# Substitutions in a nanobody against a YcgL domain protein

The target was the YcgL domain-containing protein BFR57_06410 from Idiomarinaceae.

Target sequence: MLCDVFKSSKKSDTYLYLPLGSEFDELPEALVNHFGTPQKIMTINLDKRDQLARISVEELKQHLVEPGYYLQLPPQQESML

Starting nanobody (numbered sequentially along the chain): QVQLVESGGGVVQPGRSLRLSCAASGSSLKIVIMGWYRQAPGKQRELVASINLLTGRTNYADSVKGRFTISRDNSKNTMYLQMNSLKPEDTAVYYCYARAYRLYDDGSSEEYDYWGQGTQVTVSS

A model of the two together, with the target as the first chain:
């Protein structure tokens, strides 16, 4: 599975993972407003990895199927959202 | 380069069905999205249905939900649009669409859009 990684313009150390080909405007409005203007930083092939820094590839793939995205927050901010 | 060839258009009475086909070929690129757009005279081209080939997620215009079904045959690189309960307002030229990507080793990528020539669907009594 191929995945795009975006960095938030509004929130430090905040990343959004989308399946390759997914549109940013299909995401929940609250997420879009929170995340700000996305900066695409890379495309990754999840079939070439087992683990990312904070999430397994298997778990990430589940999020990319449903709800169709994965929002990675800084650790100290996860409970605030 | 990606080449898209549509088939299955025609003239039908309201309430009848048609099945459009789109065959994709000539791909050195990774095709990720396939779909159908339509354009009626004097109107802008609009999305009818799409499928993400990586996730299987489909998307439909509200005007066709419950009547149209997009599907694929991975063994033949062919996408289909089953159009049931056709209405006069479905009359348009239907275009097959593909979005493909070139991937680079440094993690960057380039996006390319491809369009078929279009097939006419006319729904009238």
């Amino acid at each position: 599975m191929l995945c795009d990684v975006f960095k938030s313009s509004k929130k430090s150390d905040t990343y959004l993972y989308l399946p390759l080909g997914s549109e940013f405007d299909e995401l929940p409005e609250a997420l879009v407003n929170h995340f700000g203007t996305p900066q695409k930083i890379m495309t990754i092939n999840l079939d070439k990895r087992d683990q990312l820094a904070r999430i397994s590839v298997e778990e990430l793939k589940q999020h990319l199927v449903e709800p169709g995205y994965y929002l990675q927050l800084p650790p100290q901010q996860e409970s605030m959202l | 380069q990606v080449q898209l060839v549509e088939s299955g258009g025609g003239v039908v009475q309201p309430g009848r069905s048609l099945r459009l086909s789109c065959a994709a070929s000539g791909s050195s690129l990774k095709i990720v999205i396939m779909g159908w757009y339509r354009q009626a005279p004097g109107k802008q081209r609009e999305l009818v249905a799409s499928i993400n080939l990586l996730t299987g997620r489909t998307n439909y215009a509200d005007s066709v939900k419950g009547r149209f079904t997009i599907s694929r045959d991975n063994s033949k690189n062919t996408m289909y649009l089953q159009m049931n309960s056709l209405k006069p307002e479905d009359t348009a030229v239907y275009y097959c669409y593909a979005r493909a990507y070139r991937l680079y080793d440094d993690g960057s990528s380039e996006e390319y859009d491809y369009w078929g020539q279009g097939t006419q669907v006319t729904v009238s009594s």

All structures and binding outcomes were computed rather than measured.

## 1. Binder positions 54, 59, 107 and 109

The first candidate combined L54→K, N59→K, G107→E and S109→N, and predicted binding was diminished. In the starting design, which remained the incumbent, L54 of CDR2 lay against target L2 and L20, while N59 grazed target E26. In CDR3, G107 made a backbone hydrogen bond with target T43, and S109 hydrogen-bonded to target K40 and T43. The candidate could not be placed reliably on the target, so its contacts were unknown, though a charge beside two leucines may have been costly.

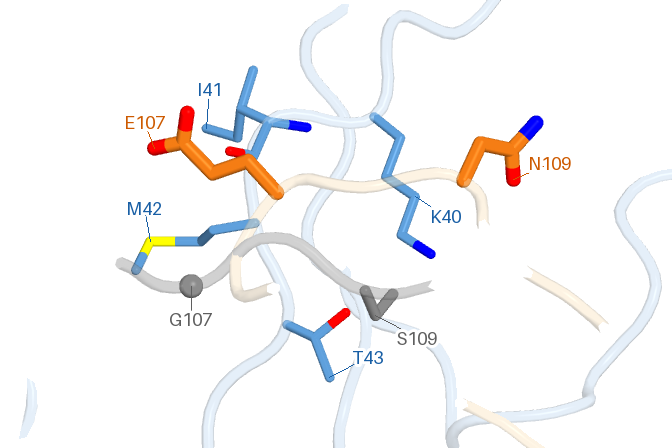
S109→N and G107→E overlaid on the earlier pose near target K40 and T43, with old side chains gray, new ones orange and target residues blue. Only one of the repeated predictions is pictured each time, with dashes for its possible hydrogen bonds; some don't hold up in repeat predictions, and the text doesn't count them.

## 2. Binder positions 32, 54 and 55

Once V32→I, L54→F and T55→I were introduced, the modelled interaction weakened. V32 of CDR1 had rested on target L20, as had L54, and T55 on target P19. All three replacements were larger and nonpolar, so crowding was plausible, but no dependable pose emerged to confirm it.

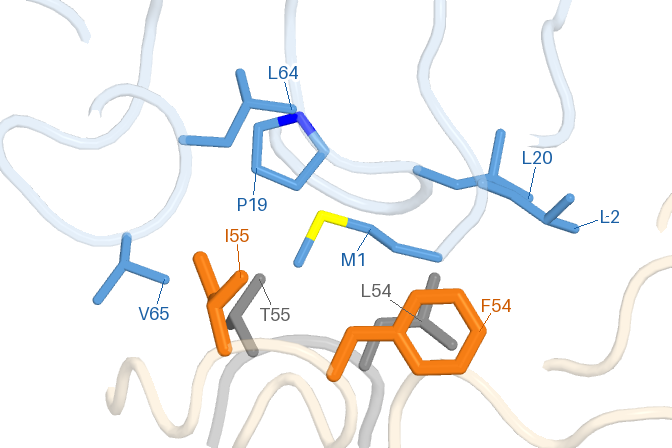
T55→I and L54→F near target L2, P19 and L20.

## 3. Binder positions 33, 52 and 109

Together, I33→V, N52→H and S109→A impaired predicted binding, leaving the binding mode uncertain. I33 had leaned on target G21, and N52 had hydrogen-bonded to the backbone of target L20. Histidine might not reproduce that bond's geometry, but no substitution could be singled out.

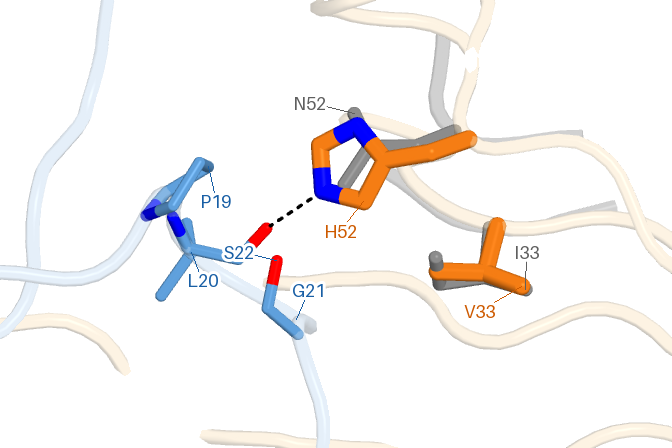
N52→H and I33→V near target P19, L20, G21 and S22.

## 4. Binder position 101

Versus the incumbent, the Y101→F candidate was predicted to be the weaker binder. Y101 of CDR3 had pressed against target L20. Phenylalanine keeps the ring and drops only the hydroxyl, so the old contact did not explain the result, and the new placement was unreliable.

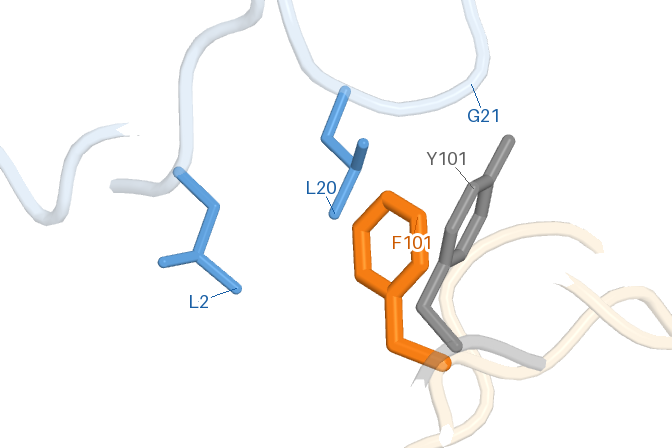
Y101→F overlaid on the earlier pose near target L2, L20 and G21.

## 5. Binder position 54

The L54→S candidate was probably a worse binder, according to the prediction. No settled complex was found. Serine may have been too short to reach across target L2 and L20 as leucine had.

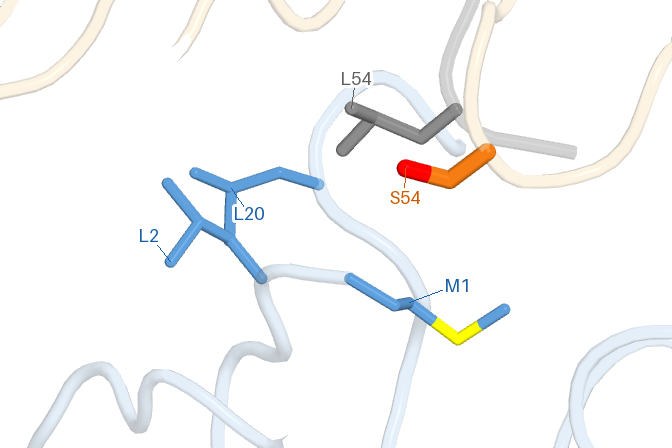
L54→S near target M1, L2 and L20.

## 6. Binder positions 33, 101 and 109

On this prediction, I33→L, Y101→R and S109→A would make binding weaker. They reshaped the side chain at target G21, brought a charge toward the nonpolar target L20 and removed the hydroxyl near target K40 and T43. With the pose in doubt, these effects could not be separated.

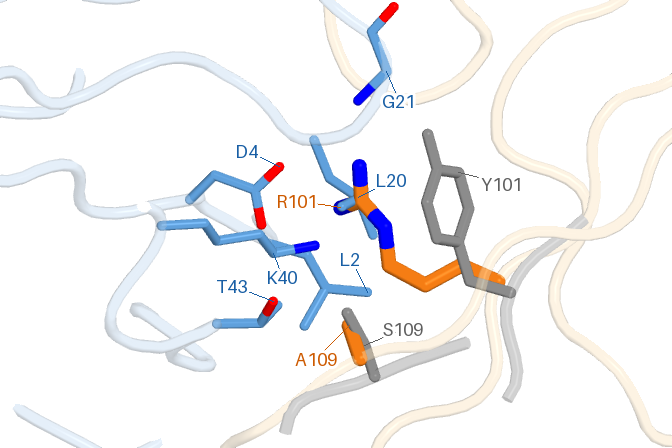
Y101→R and S109→A overlaid on the earlier pose near target L20, K40 and T43.

## 7. Binder position 59

Next, N59→D was examined, and computed binding was reduced. N59 had only brushed target E26, which lies in a helix. Aspartate is similar in size but negative, so repulsion from that glutamate was a reasonable inference, although no trustworthy pose supported it.

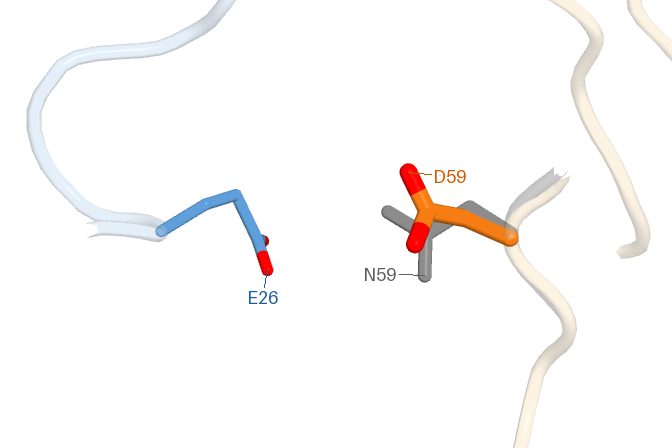
N59→D overlaid on the earlier pose near target E26.

## 8. Binder position 101

Once Y101→D was introduced, the predicted interaction weakened and the placement became doubtful. A carboxylate gains nothing from a leucine side chain, and shedding its water beside target L20 may have been unfavorable.

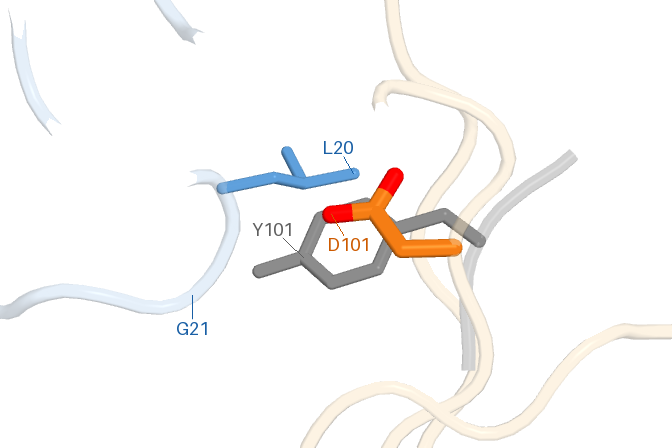
Y101→D overlaid on the earlier pose near target L20 and G21.

## 9. Binder positions 32, 55, 101 and 109

When introduced together, V32→M, T55→A, Y101→M and S109→I impaired modelled binding. Two flexible methionines replaced the residues at target L20, the side chain at target P19 shrank, and a bulky group replaced the serine at target T43. No credible pose showed which mattered.

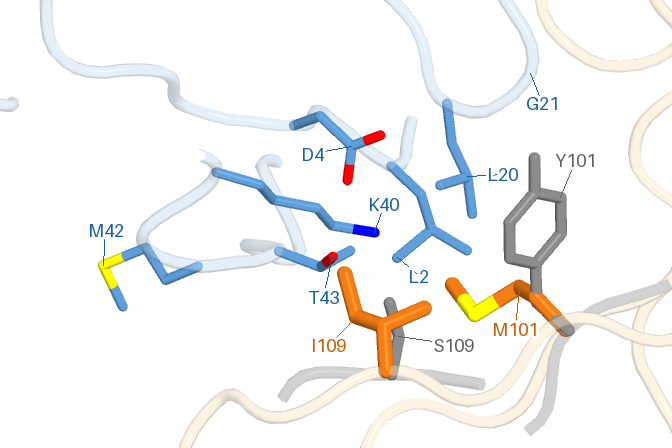
S109→I and Y101→M overlaid on the earlier pose near target L20, K40 and T43.

## 10. Binder position 101

Against the incumbent, the Y101→V candidate was expected to bind more weakly. Valine should suit target L20 chemically, so nonpolar character alone seemed insufficient here. The new contacts could not be established.

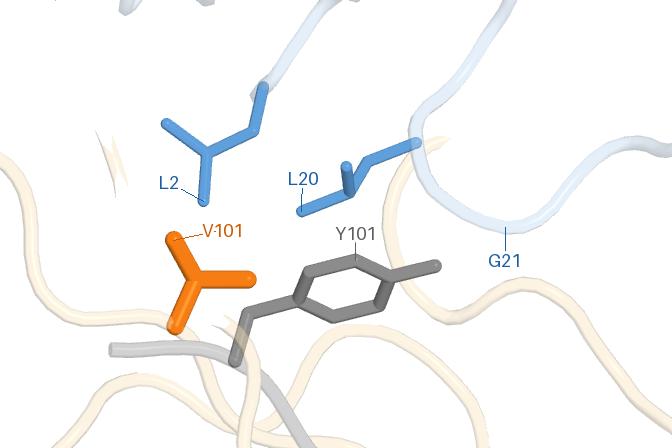
Y101→V near target L2, L20 and G21.

## 11. Binder positions 101, 107 and 109

Y101→L, G107→V and S109→H made a probably worse binder in the prediction, with no clear pose. Glycine permits backbone shapes that branched valine resists, so G107→V might have disturbed the pairing with the target strand at T43. The other two substitutions could equally have contributed.

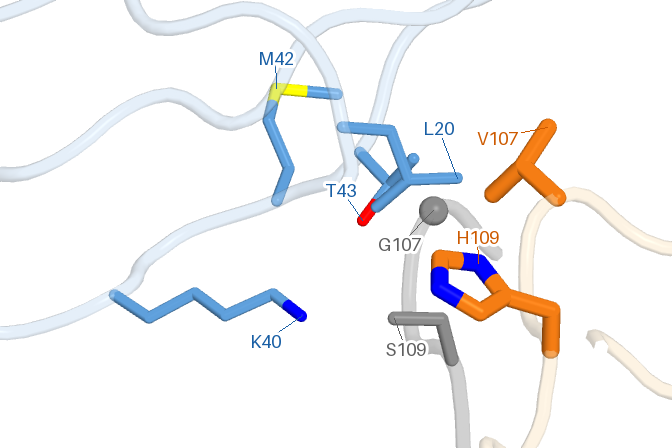
S109→H and G107→V overlaid on the earlier pose near target K40, M42 and T43.

## 12. Binder positions 30, 32, 52 and 59

By this calculation, K30→Y, V32→T, N52→S and N59→H would weaken binding. K30 of CDR1 had lain against target L2 and became a rigid ring. V32 turned polar beside target L20, and position 52 was shortened where it had reached the target backbone. The placement was too uncertain to identify a cause.

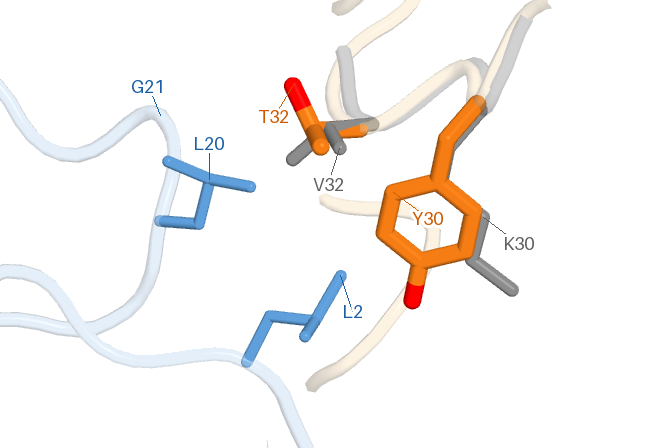
K30→Y and V32→T overlaid on the earlier pose near target L2, L20 and G21.

## 13. Binder positions 52, 59 and 109

N52→G, N59→D and S109→G were examined together, and predicted binding was diminished. The glycines removed side chains that had hydrogen-bonded at target L20, K40 and T43. N59→D had already fared worse alone and may have been enough; no reliable complex was available to check.

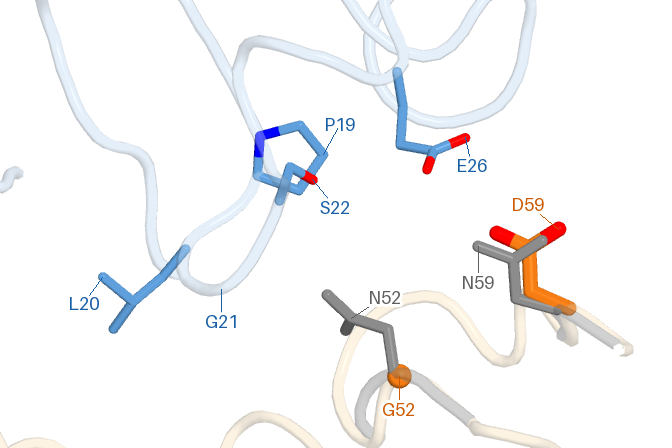
N52→G and N59→D overlaid on the earlier pose near target L20, S22 and E26.

## 14. Binder positions 32, 33, 99 and 109

Once V32→D, I33→L, R99→Y and S109→D were in place, the computed interaction weakened. R99 of CDR3 had formed a salt bridge with target E23, which tyrosine cannot make, and V32→D put a charge by target L20. Either might have hurt, but the pose was unresolved.

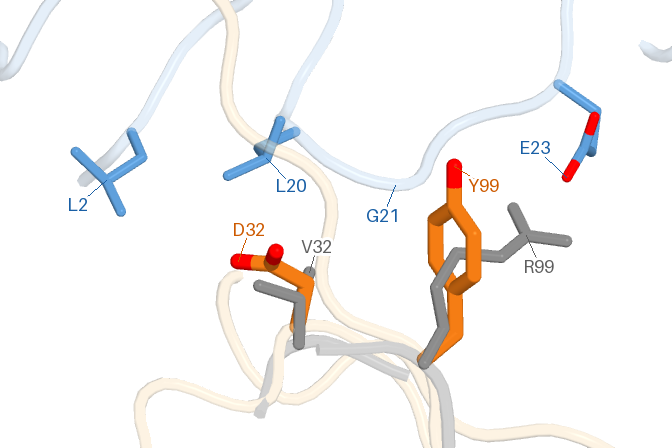
V32→D and R99→Y overlaid on the earlier pose near target L20, G21 and E23.

## 15. Binder positions 101, 107 and 109

Introducing Y101→F, G107→Y and S109→G impaired predicted binding and gave no convincing pose. Y101→F had been unfavorable alone, so the added ring and lost hydroxyl along the target strand at T43 could not be judged. The starting design was still the incumbent.

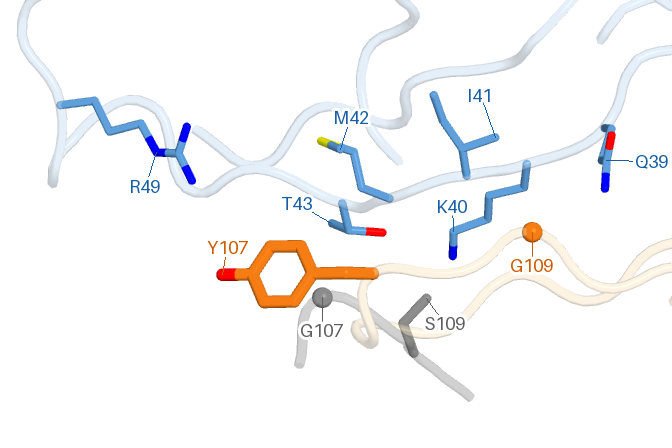
G107→Y and S109→G near target K40, M42, T43 and R49.

## 16. Binder positions 54, 101 and 109

Versus the incumbent, the candidate with L54→Q, Y101→G and S109→A was predicted to be the stronger binder, and all three substitutions were carried forward.

Q54 gave up leucine's nonpolar contact with target L20, lay along target M1 and L2, and hydrogen-bonded to the backbone of the latter. Glutamine can do both jobs because its amide sits on a short nonpolar stem. G101 only skimmed target L20, and A109 rested against target T43 in place of serine's hydrogen bonds. Elsewhere, binder N52 switched its hydrogen bond from the backbone of target L20 to target S22, while binder T55 and R57 gained contact with target V65.

Removing the ring at 101 may have let the loops settle differently. No substitution was isolated, however, and S109→A had also appeared in weaker candidates.

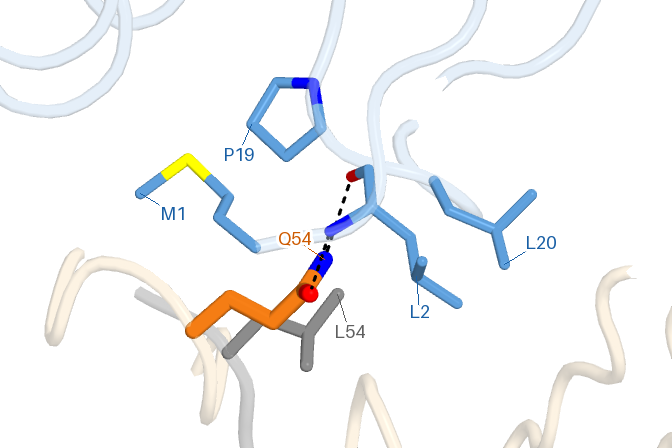
L54→Q near target M1, L2, P19 and L20.

## 17. Binder position 108

The S108→T candidate was predicted to be a worse binder than the new incumbent and was dropped. S108 of CDR3 had no persistent contact with the target, and the threonine version could not be positioned with confidence, so contacts offered no explanation.

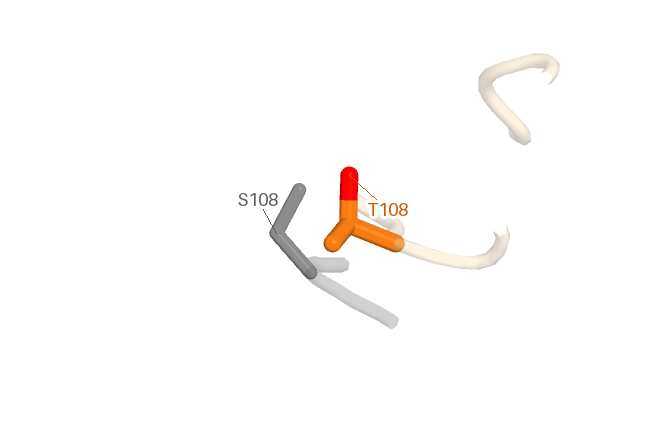
S108→T overlaid on the earlier pose, with no target residue close enough to draw.

## 18. Binder positions 32, 33, 59 and 108

On this prediction, V32→G, I33→G, N59→H and S108→T would make binding stronger, and the candidate became the incumbent.

The two CDR1 glycines traded firm contacts for light ones with target L20 and G21. H59 lay against target E26, which asparagine had only grazed, and T108 lightly touched target T43 and I44. Binder S50 gained a hydrogen bond to target E26, and binder N52 now met target P19 and hydrogen-bonded to its backbone. In exchange, binder R57 lost its contact with target V65, and binder R99 lost both contact and a backbone hydrogen bond with target G21.

Trimming CDR1 may have let CDR2 approach more closely. S108→T had fared worse alone, and N59→H in another combination, so the gain could be credited only to the set.

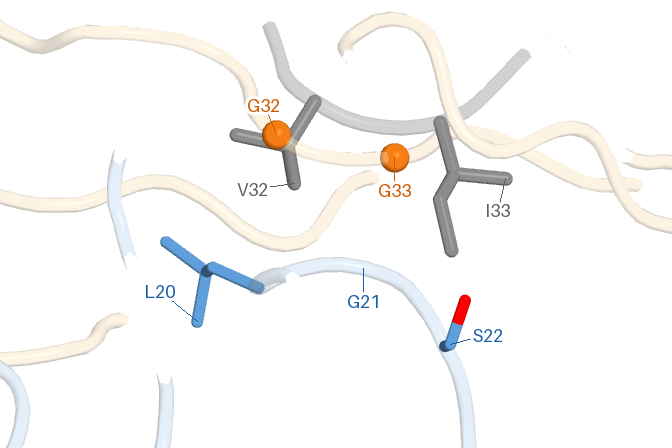
V32→G and I33→G near target L20, G21 and S22.

## 19. Binder position 99

Here R99→K was examined. Predicted binding was enhanced, and the substitution was kept. Lysine preserved arginine's salt bridge with target E23 and its contact with target L20, and also lay against target G21. Its slimmer tip probably fitted this target loop more closely while supplying the same charge.

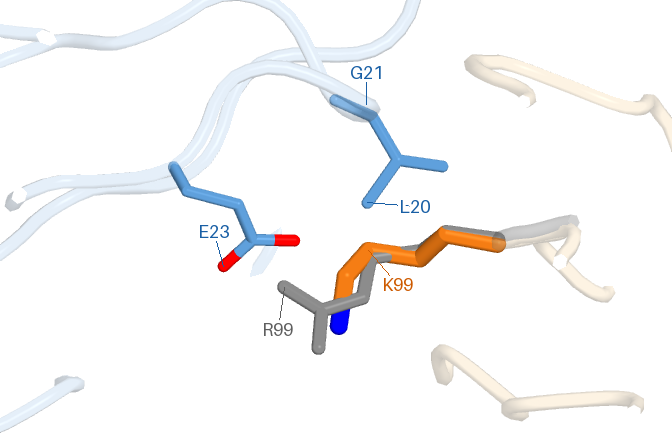
R99→K near target L20, G21 and E23.

## The final design and what the target favors

Candidate 19 was the best design overall. It carried V32→G, I33→G, L54→Q, N59→H, R99→K, Y101→G, S108→T and S109→A. Its predicted binding was far better than that of the start, although confidence in the modelled interface was only moderate.

Final sequence: QVQLVESGGGVVQPGRSLRLSCAASGSSLKIGGMGWYRQAPGKQRELVASINLQTGRTHYADSVKGRFTISRDNSKNTMYLQMNSLKPEDTAVYYCYAKAGRLYDDGTAEEYDYWGQGTQVTVSS

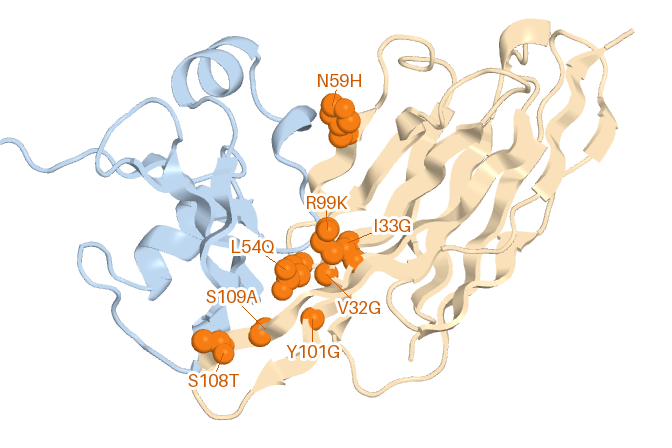
The whole final complex, with the target pale blue, the binder pale orange and side chains that differ from the start as orange spheres.

Around target P19 to E23, the predictions favored polar side chains with small neighbors. Binder N52 hydrogen-bonded to target S22 and the backbone of target P19 and L20. Binder Q54 reached the backbone of target L2 and L20, and a positive residue at 99, preferably lysine, paired with target E23. Glycines at binder 32, 33 and 101 were favored, though tested only in combinations.

Along the target strands, the predictions favored backbone pairing through small residues: binder G107 with target N45, and binder A109 with target T43. Binder K30, L103 and A109 covered target L2. Binder E111 formed a salt bridge with target K40 but sat near the like-charged target D4.

At the edges, binder S50 and H59 met target E26, and binder T55 rested on target P19 and V65. Binder R57 paired with target E66 and hydrogen-bonded to the backbone of target V65 and P67.

In the starting design, the predictions disfavored aspartate at 59, serine at 54, and phenylalanine, valine or aspartate at 101. Added bulk at 32 or 107 appeared only in weaker combinations. Overall, the models favored giving the target's L20 loop room, hydrogen-bonding to its exposed backbone and complementing the nearby charges.